The starting design is a nanobody of 124 residues that lays CDR2 and CDR3 against the strands and neighbouring loops of its target, a Par3/HAL N-terminal domain-containing protein from Pelagomonadales. Nothing here has been measured: the structures and the effects on binding are all predictions.

Target sequence: MLDVVVRDKCIKVSCGAATQRVKWLGHVGIARYDDKTYQGWKQLGVPTKITKADGVELDPGAVVREVLNDGDTVYVSHSLEPQDAERQD

Starting nanobody: QVQLVESGGGLVQPGGSLRLSCAASGFTVSRYVMAWFRQAPGKEREGVSWLFPKGGSTTYVDSVKDRFTISRHNANNTVYLQMNMLKPEDTAIYYCAALRPYYNPLLLRGYAYWGQGTQVTVSS

Structure prediction before any mutation:
């Protein structure tokens, strides 16, 4: 079980044997950001960067079980910003 | 106008418990990502736990998982950190912080509002 953070939401993702690639986590997190339709990519686009809580950027092609442990927290950056949000850089 | 005030720190023996409080004014805590950070002597400030708006999801740094619990009480606009099974390595100044909208919650630089901090010392 991983904690996938997207904007102001923390999404719990079950990975089973954790043989998926890190990029898959990004897509799951963005999709589930819209918890009504599971089509969050319409607002946020695609994952652009996946980082651990310590700021280390993960290789999107890496295998989840090789770079993450059960209960770890990651943040997913996204390619689009919704227009109703104030942007701060 | 915005203010965060931490309390509840102190000296405790290993294995003990403390509950930290963060009283907020000038905004509603349930609408923002609220977090606890800590800074040990000679070390960088690090995230400890996060409480997300709506639904109240939480996440923790691995070293405190299953020992610390973040929560909030909306009626008094206060965030708590229950710290159980305290270890000497938990010794630090603990800070309550509120995230600017749409910043990465896991990174320090997005937090606009901070309390003054409360000292927690775990020592025999």
């Amino acid at each position: 079980m991983l904690d996938v953070v997207v904007r102001d939401k923390c999404i719990k993702v079950s990975c089973g044997a954790a043989t998926q690639r890190v990029k898959w986590l990004g897509h799951v997190g963005i999709a589930r950001y819209d918890d009504k339709t599971y089509q969050g990519w319409k607002q946020l686009g695609v994952p652009t960067k996946i980082t651990k809580a310590d700021g280390v950027e993960l290789d999107p092609g890496a295998v989840v079980r090789e770079v993450l442990n059960d209960g770890d927290t990651v943040y997913v950056s996204h390619s689009l910003e919704p227009q109703d949000a104030e942007r701060q850089d | 106008q915005v203010q965060l005030v931490e309390s509840g720190g102190g000296l405790v023996q290993p294995g003990g418990s403390l509950r930290l409080s963060c009283a907020a004014s000038g905004f509603t805590v349930s609408r923002y990502v609220m977090a606890w950070f800590r800074q040990a002597p000679g070390k960088e400030r690090e995230g400890v736990s996060w409480l997300f708006p709506k639904g109240g999801s939480t996440t923790y740094v691995d070293s405190v998982k299953d020992r610390f619990t973040i929560s909030r009480h909306n009626a008094n606009n206060t965030v708590y950190l229950q710290m159980n099974m305290l270890k000497p390595e938990d010794t630090a100044i603990y800070y309550c912080a509120a995230l600017r909208p749409y910043y990465n919650p896991l990174l320090l630089r997005g937090y606009a509002y901070w309390g003054q901090g409360t000292q927690v010392t775990v020592s025999s």

Numbering runs sequentially along each chain, with no antibody scheme applied. In CDR2, Phe52 covers the target's Val5, Asp8, Lys9 and Cys10, Ser57 rests against Cys10, and Thr59 hydrogen-bonds to Asp3 and Thr73. From CDR3, Asn104, Pro105 and Leu106 gather around the target's Tyr75, while Tyr102 reaches its Arg7 and Ala85. Val33 of CDR1 touches target Asp8. In the framework, Lys65 hydrogen-bonds to the backbone of target Gly71, and Asp62 sits near the like charge of target Asp72. Each mutant is built on the current lead, the best design up to that point, and judged against it.

Tyrosine in place of Leu106 likely disfavors complex formation, and strongly. This CDR3 leucine fits against the target's Ala53, Thr73 and Tyr75, whereas the mutant cannot be placed on the target with any confidence. A long, rigid ring may be too much for that space, though without a reliable pose this is only a guess. Leucine stays.

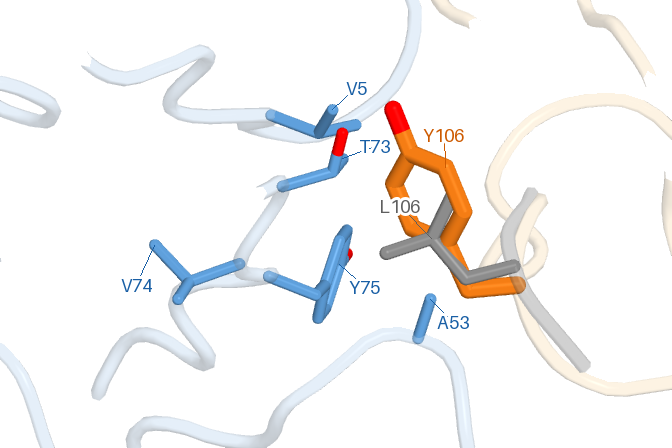
Tyrosine in place of Leu106, laid onto the earlier pose near target Ala53, Thr73 and Tyr75, with the old side chain gray, the new one orange and the target's residues blue. Each close-up shows one of several predicted models, with close polar atoms joined by dashes; the text follows the consensus of the predictions, so the two can differ.

Introducing threonine in place of Ser57 is expected to raise binding to the target substantially. Both residues lie against target Cys10, but the pose shifts. The nanobody's Trp50 and Val61 now meet target Ala53, its Thr59 trades hydrogen bonds with Asp3 and Thr73 for one with Tyr75, and its Asn104 leaves Tyr75. Threonine adds a methyl group and suits an extended backbone, which may help CDR2 settle differently on the target's strands. This mutant becomes the current lead.

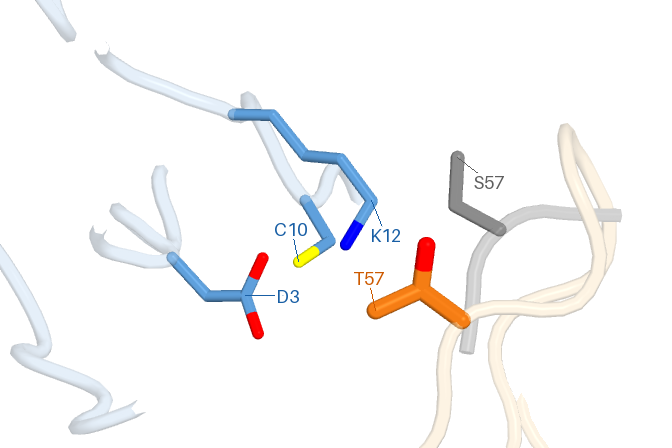
Threonine in place of Ser57, beside target Asp3, Cys10 and Lys12.

As far as predicted binding goes, asparagine in place of Thr59 is detrimental. The threonine leans on target Thr73 and hydrogen-bonds to Tyr75. Asparagine does both and adds a hydrogen bond to Thr73, so the contacts do not account for the loss. Perhaps the compact, branched threonine holds this part of CDR2 in better shape, and it is retained.

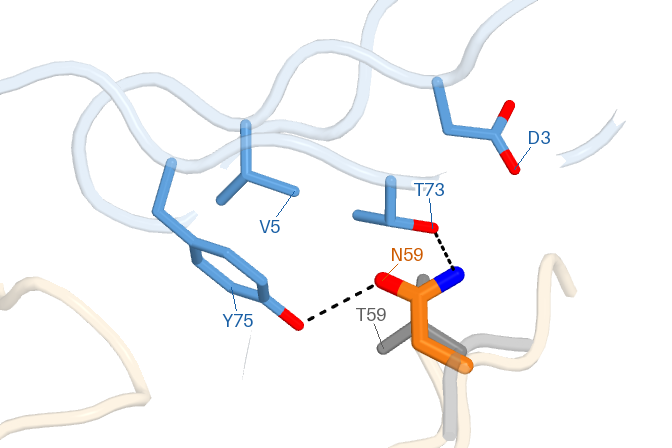
Asparagine in place of Thr59, with target Asp3, Val5, Thr73 and Tyr75.

Isoleucine in place of Val29 is evaluated for its effect on binding, and the computed call is favorable. Neither side chain at this CDR1 position makes a lasting contact with the target, so the interface offers no direct explanation. The extra carbon might improve packing within the nanobody and steady its loops. Ile29 joins Thr57 in the current lead.

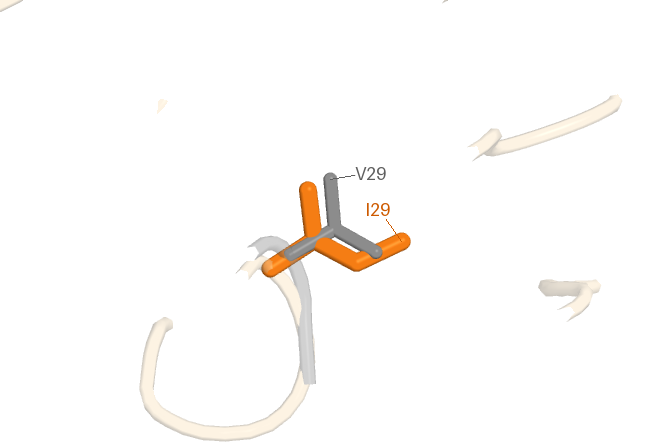
Isoleucine in place of Val29, with no target residue near enough to be drawn.

Serine in place of Thr57, a return to the original residue, likely disfavors complex formation by a wide margin. Serine still touches target Cys10 and even gains a hydrogen bond to its backbone. What it lacks is the methyl group, so in this setting shape or backbone preference seems to count for more than an added polar contact. The lead keeps threonine.

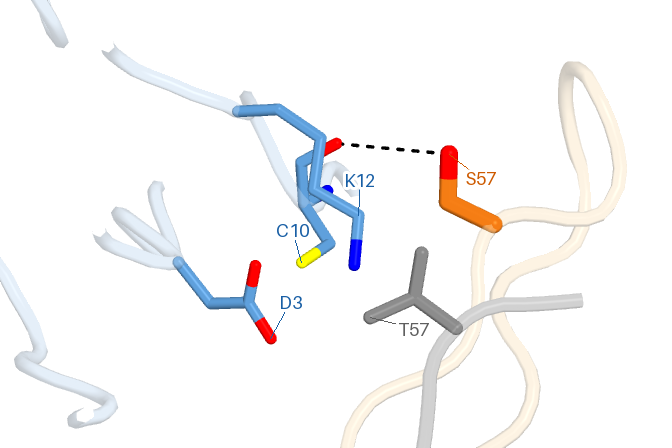
Serine in place of Thr57, near target Asp3, Cys10 and Lys12.

Introducing asparagine in place of Thr59, now with Ile29 present, is predicted to lower binding sharply. Asparagine preserves the hydrogen bond to target Tyr75 and lies against both that ring and Thr73. Elsewhere, the nanobody's Tyr102 picks up target Ala85, but the salt bridge that the lead makes from Lys54 to target Asp35 disappears. That loss may contribute, although asparagine also fared poorly earlier without it. Thr59 remains.

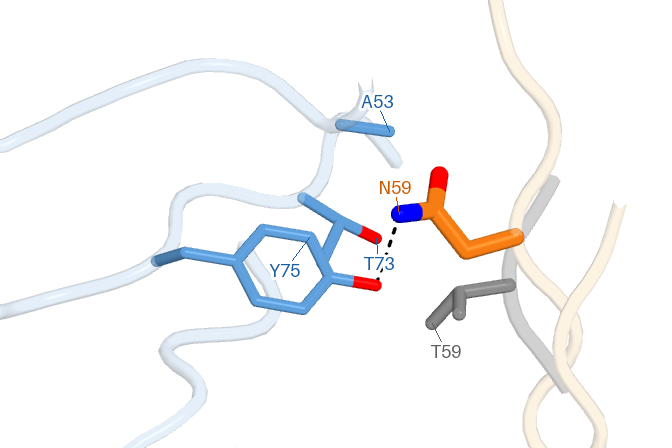
Asparagine in place of Thr59, next to target Ala53, Thr73 and Tyr75.

For modelled binding to the target, isoleucine in place of Phe52 is highly detrimental. The CDR2 ring spans target Val5, Asp8, Lys9 and Cys10; isoleucine falls short of Cys10, and the pose moves. The nanobody's Pro53 and Lys54 close in on target Asp8, while Lys54 loses its salt bridge to Asp35 and Lys65 lets go of Gly71 and Asp72. A short, branched side chain appears to be a poor substitute for a broad, flat one, and the replacement is dropped.

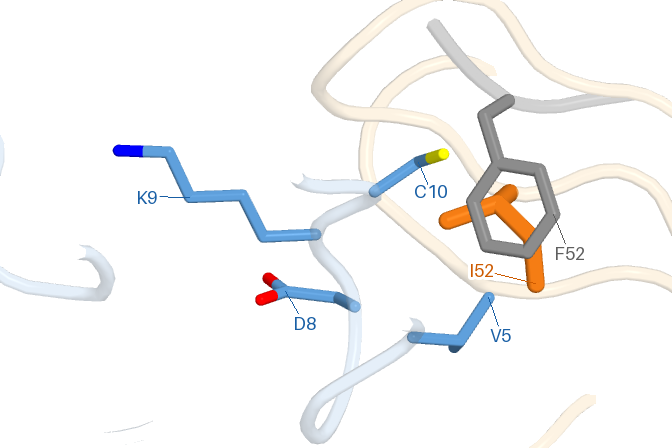
Isoleucine in place of Phe52, against target Val5, Asp8, Lys9 and Cys10.

With methionine in place of Phe52, the predicted verdict on binding is strongly unfavorable. Methionine reaches all the target residues that the ring does, yet in CDR3 Leu99 loses touch with target Asp8 and Tyr102 with target Asp84. Reach and hydrophobicity are apparently not enough, and the ring's rigid shape may be what seats the surrounding interface. Phenylalanine is kept.

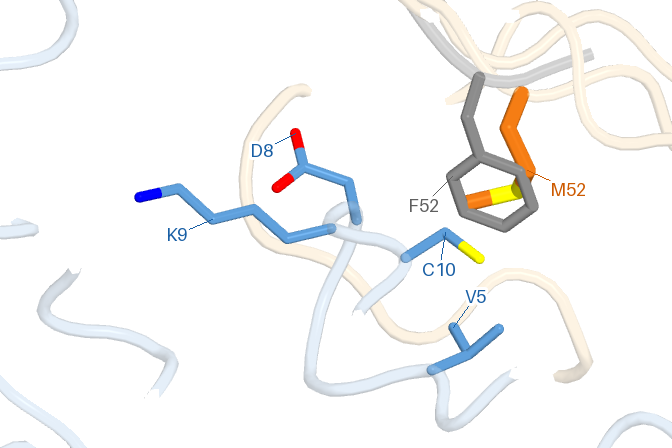
Methionine in place of Phe52, with target Val5, Asp8, Lys9 and Cys10.

Arginine in place of Tyr103 likely leaves complex formation unaffected. This CDR3 tyrosine lies along Ala85, Glu86 and Gln88 at the target's C-terminal end and hydrogen-bonds to the backbone of Glu86. Arginine gives up those contacts and bonds to the backbone of Ala85 instead. The main-chain hydrogen bond from position 103 to target Asp8 survives, and may be the part that matters. The lead is unchanged.

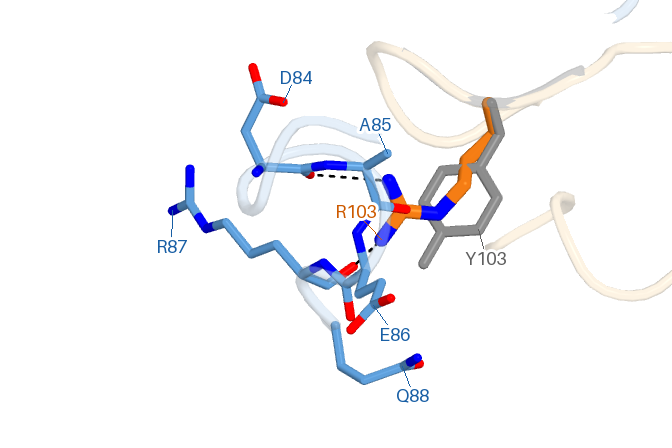
Arginine in place of Tyr103, alongside target residues Asp84 through Gln88.

Introducing glutamate in place of Tyr103 is expected to leave binding essentially intact. Only the main-chain bond to target Asp8 remains at this position, and the neighbouring Tyr102 slips off target Asp84. Since opposite charges give much the same result, the side chain's contacts with the target's tail seem to be worth little. With no gain, tyrosine stays.

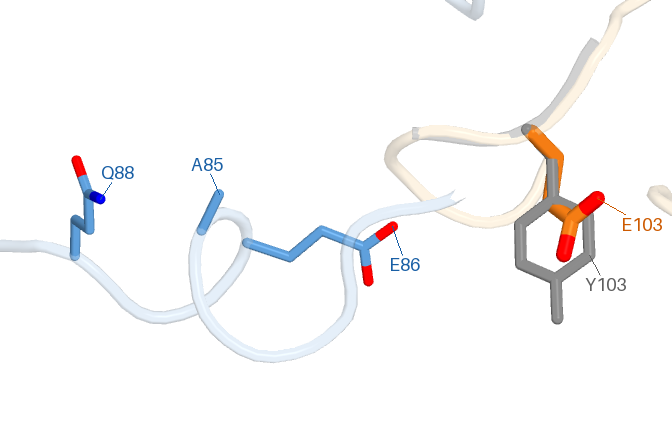
Glutamate in place of Tyr103, near target Ala85, Glu86 and Gln88.

As far as computed binding goes, aspartate in place of Asn104 is detrimental. In the lead, the backbone of this CDR3 residue hydrogen-bonds to target Gln88. Aspartate loses that bond and only grazes target Arg7, forming no salt bridge. The two side chains are nearly the same shape, so the cost plausibly comes from a charge that finds no good partner. It is not carried forward.

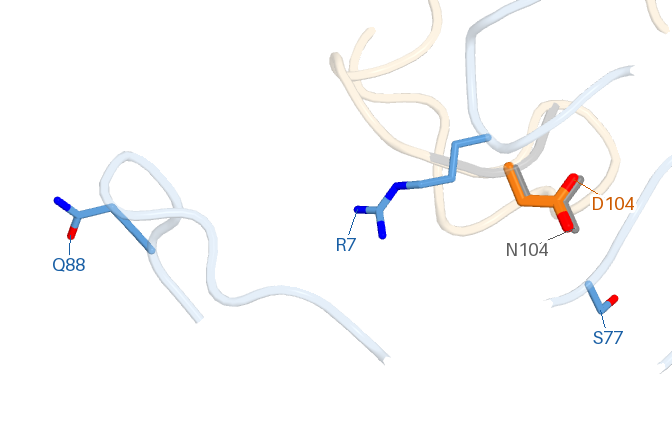
Aspartate in place of Asn104, with target Arg7, Ser77 and Gln88.

Lysine in place of Pro101, valine in place of Pro105 and aspartate in place of Leu107 are assessed together, and the predicted effect on binding is favorable. Val105 keeps the proline's contacts with target Val5 and Tyr75 and adds a main-chain hydrogen bond to Arg7; unlike proline, it has an amide hydrogen to offer. Lys101 only brushes target Asp8, Glu86 and Arg87, and Asp107 gives up the leucine's contact with Gln88. The nanobody's Tyr102 and Tyr103 both gain target Arg87. The new backbone bond is an attractive explanation, but no mutant separates these CDR3 replacements, and all three enter the current lead.

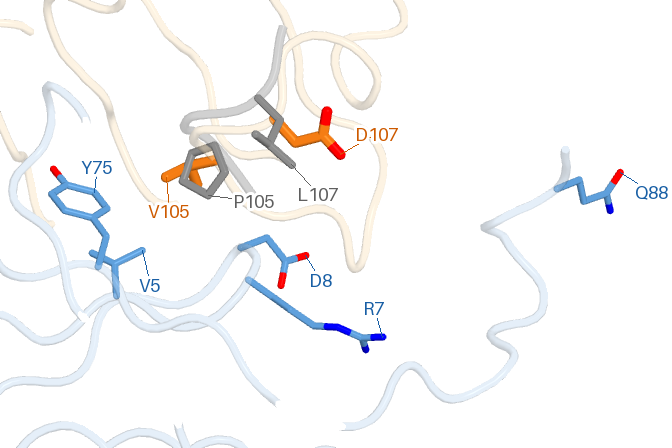
Valine in place of Pro105 and aspartate in place of Leu107, with target Val5, Arg7, Asp8, Tyr75 and Gln88.

Arginine in place of Lys54, asparagine in place of Tyr102 and serine in place of Tyr103 together likely disfavor complex formation. Arginine fails to reproduce the salt bridge to target Asp35. The smaller CDR3 residues keep their backbone bonds but lose the rings' contacts with target Asp84, Glu86 and Arg87. The nanobody's Asn104 gains target Arg7, while Val105 parts from target Val5 and Leu106 from target Ala53. The cost cannot be pinned on any one replacement, and none is kept.

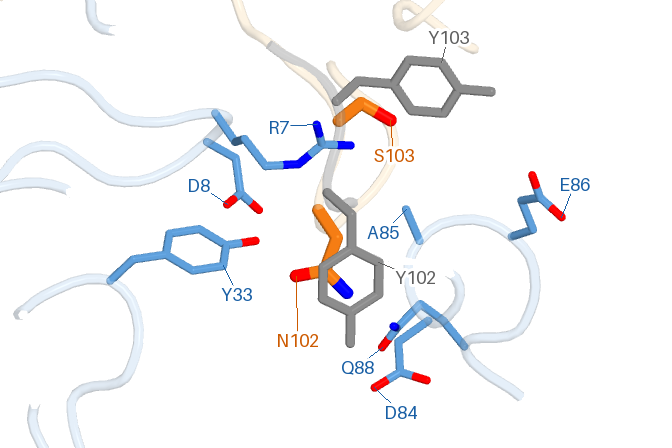
Asparagine in place of Tyr102 and serine in place of Tyr103, near target Arg7, Asp8, Asp84 and Glu86.

Introducing tryptophan in place of Phe52, asparagine in place of Thr59 and phenylalanine in place of Tyr102 is predicted to lower binding greatly. Trp52 loses target Asp8, as does the nanobody's Val33. Asn59 hydrogen-bonds to target Asp3 and Thr73 instead of Tyr75, and Phe102 no longer meets target Arg87. Asparagine has already been costly by itself, so this result says little about either ring. The lead stands.

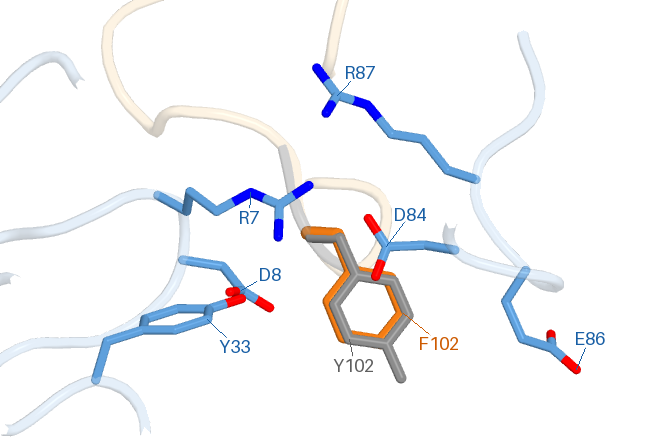
Phenylalanine in place of Tyr102, among target Arg7, Asp8, Asp84, Glu86 and Arg87.

In terms of expected binding, arginine in place of Tyr102 is neutral. The backbone still hydrogen-bonds to target Arg7 and Asp8. The side chain stays against target Asp84 and forms a salt bridge with it, but drops the ring's contacts with Glu86 and Arg87. Either the exchange is roughly even or the backbone does most of the work. Tyrosine is retained.

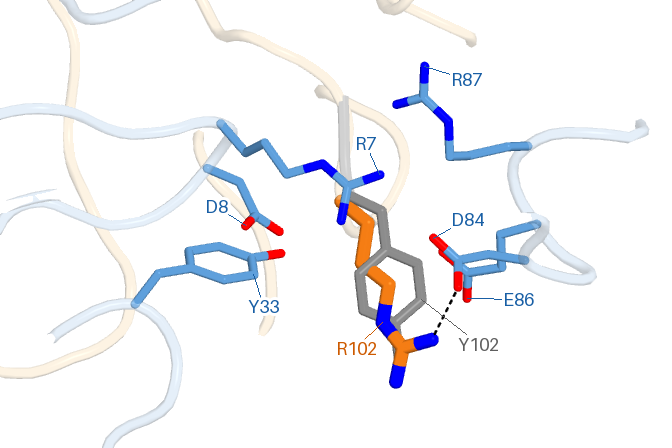
Arginine in place of Tyr102, with target Arg7, Asp8, Asp84, Glu86 and Arg87.

For histidine in place of Arg100, the computed call on binding is unfavorable. This CDR3 arginine makes only glancing contact with target Asp8, Arg87 and Gln88. Histidine makes no steady contact, and the nanobody's Tyr102 comes away from target Asp84. Such light contacts hardly explain the result, though a long cation may help near this acidic surface or support the loop's shape. Arginine stays.

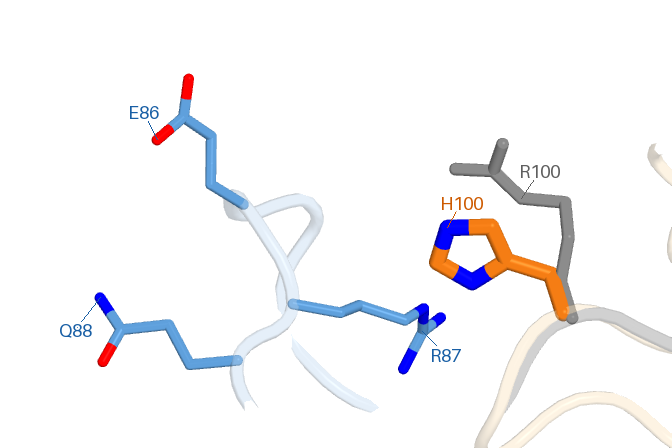
Histidine in place of Arg100, near target Glu86, Arg87 and Gln88.

Aspartate in place of Tyr103 likely makes little difference to complex formation. The contact with target Arg87 goes, as does that between the nanobody's Tyr102 and target Asp84, but the main-chain bond to target Asp8 holds. As with arginine and glutamate, the position seems to contribute chiefly through its backbone. The lead keeps its tyrosine.

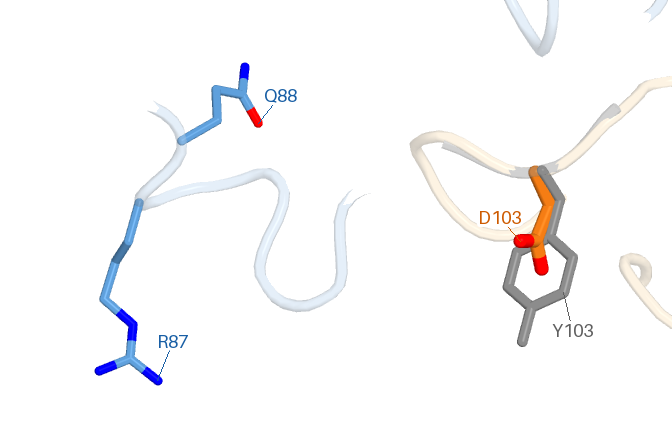
Aspartate in place of Tyr103, beside target Arg87 and Gln88.

Introducing serine in place of Thr57, this time alongside the remodelled CDR3, is predicted to leave binding about where it is. Either residue rests against target Cys10, and the contacts do not show why a replacement that was so costly before is now tolerated. Threonine's advantage appears to depend on context; perhaps the new CDR3 holds the pose well enough without it. Thr57 stays.

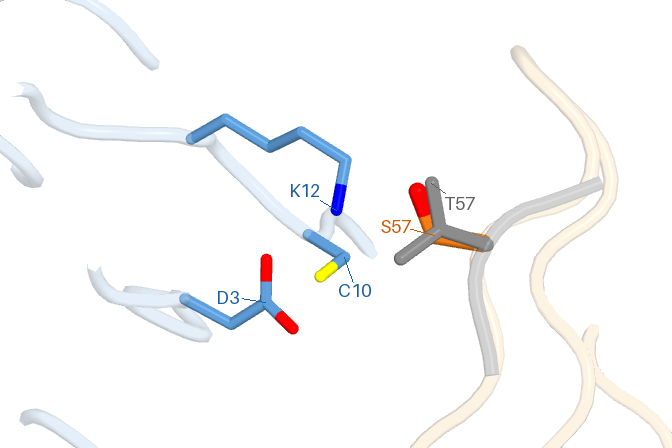
Serine in place of Thr57 in the lead with the altered CDR3, near target Asp3, Cys10 and Lys12.

As far as predicted binding goes, tryptophan in place of Phe52 with arginine in place of both Tyr103 and Leu106 is severely detrimental. Trp52 covers the same target residues as phenylalanine, and Arg103 exchanges contact with target Arg87 for a salt bridge to Glu86. Arg106 stays on target Tyr75 and hydrogen-bonds to Thr51, but leaves Ala53. The nanobody's Trp50 also loses Ala53, Thr59 loses target Thr73 and Tyr75, Thr57 gains target Lys12, and Asp62 nears the like-charged target Asp54. Arg103 alone was tolerated in an earlier lead, so suspicion falls on the bulkier residues at 52 and 106, without distinguishing between them. The mutant is set aside.

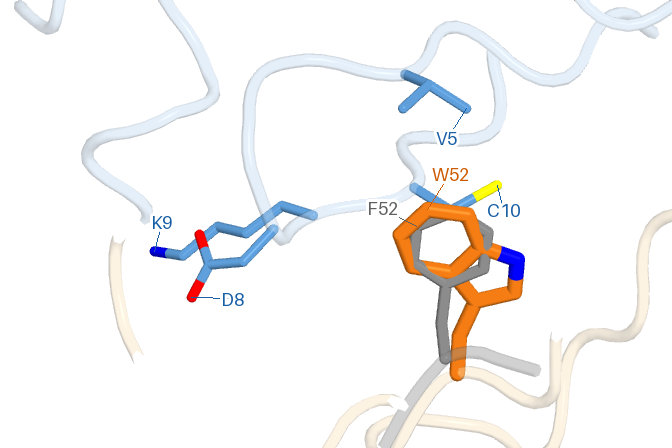
Tryptophan in place of Phe52, against target Val5, Asp8, Lys9 and Cys10.

The best design overall carries Ile29, Thr57, Lys101, Val105 and Asp107. Its interface is modelled with confidence, and it is predicted to bind far better than the starting nanobody.

Final nanobody: QVQLVESGGGLVQPGGSLRLSCAASGFTISRYVMAWFRQAPGKEREGVSWLFPKGGTTTYVDSVKDRFTISRHNANNTVYLQMNMLKPEDTAIYYCAALRKYYNVLDLRGYAYWGQGTQVTVSS

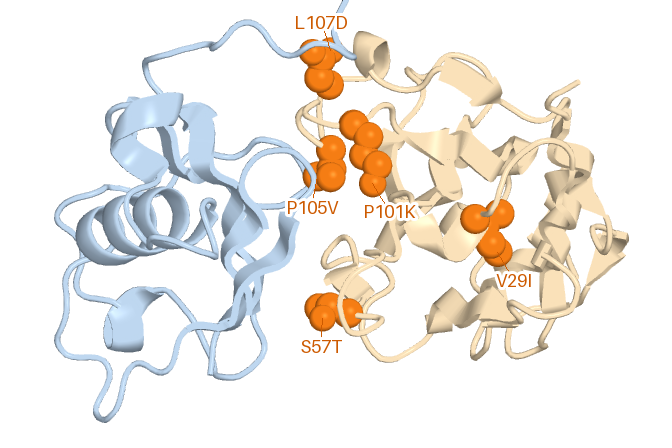
The whole final complex, with the target pale blue, the nanobody pale orange and the side chains that differ from the start as orange spheres.

What the predictions favor for this target is close-fitting, largely nonpolar cover for its strands, together with backbone hydrogen bonds to its Arg7–Asp8 loop. The patch from target Val5 to Cys10 wants phenylalanine at nanobody position 52, with a small residue at 57, where threonine is the safer choice. The surface around target Ala53, Thr73 and Tyr75 is served by Thr59, Val105 and Leu106, helped by Trp50 and Val61. Nanobody positions 102, 103 and 105 supply the backbone bonds; 103 accepts either charge and 102 accepts arginine. Around the edge, the best design pairs its Lys54 with target Asp35, Asp62 with target Lys52, and Lys65 with target Asp72, though none of these is tested alone. Away from the interface, isoleucine is preferred at 29.

The predictions argue against isoleucine or methionine at 52, asparagine at 59, tyrosine at 106, aspartate at 104 and histidine at 100. Tryptophan at 52 and arginine at 106 are suspect, but appear only in combinations. An extra hydrogen bond or salt bridge from a side chain is not in itself a reason to expect tighter binding here, least of all when it comes at the expense of fit on the strands.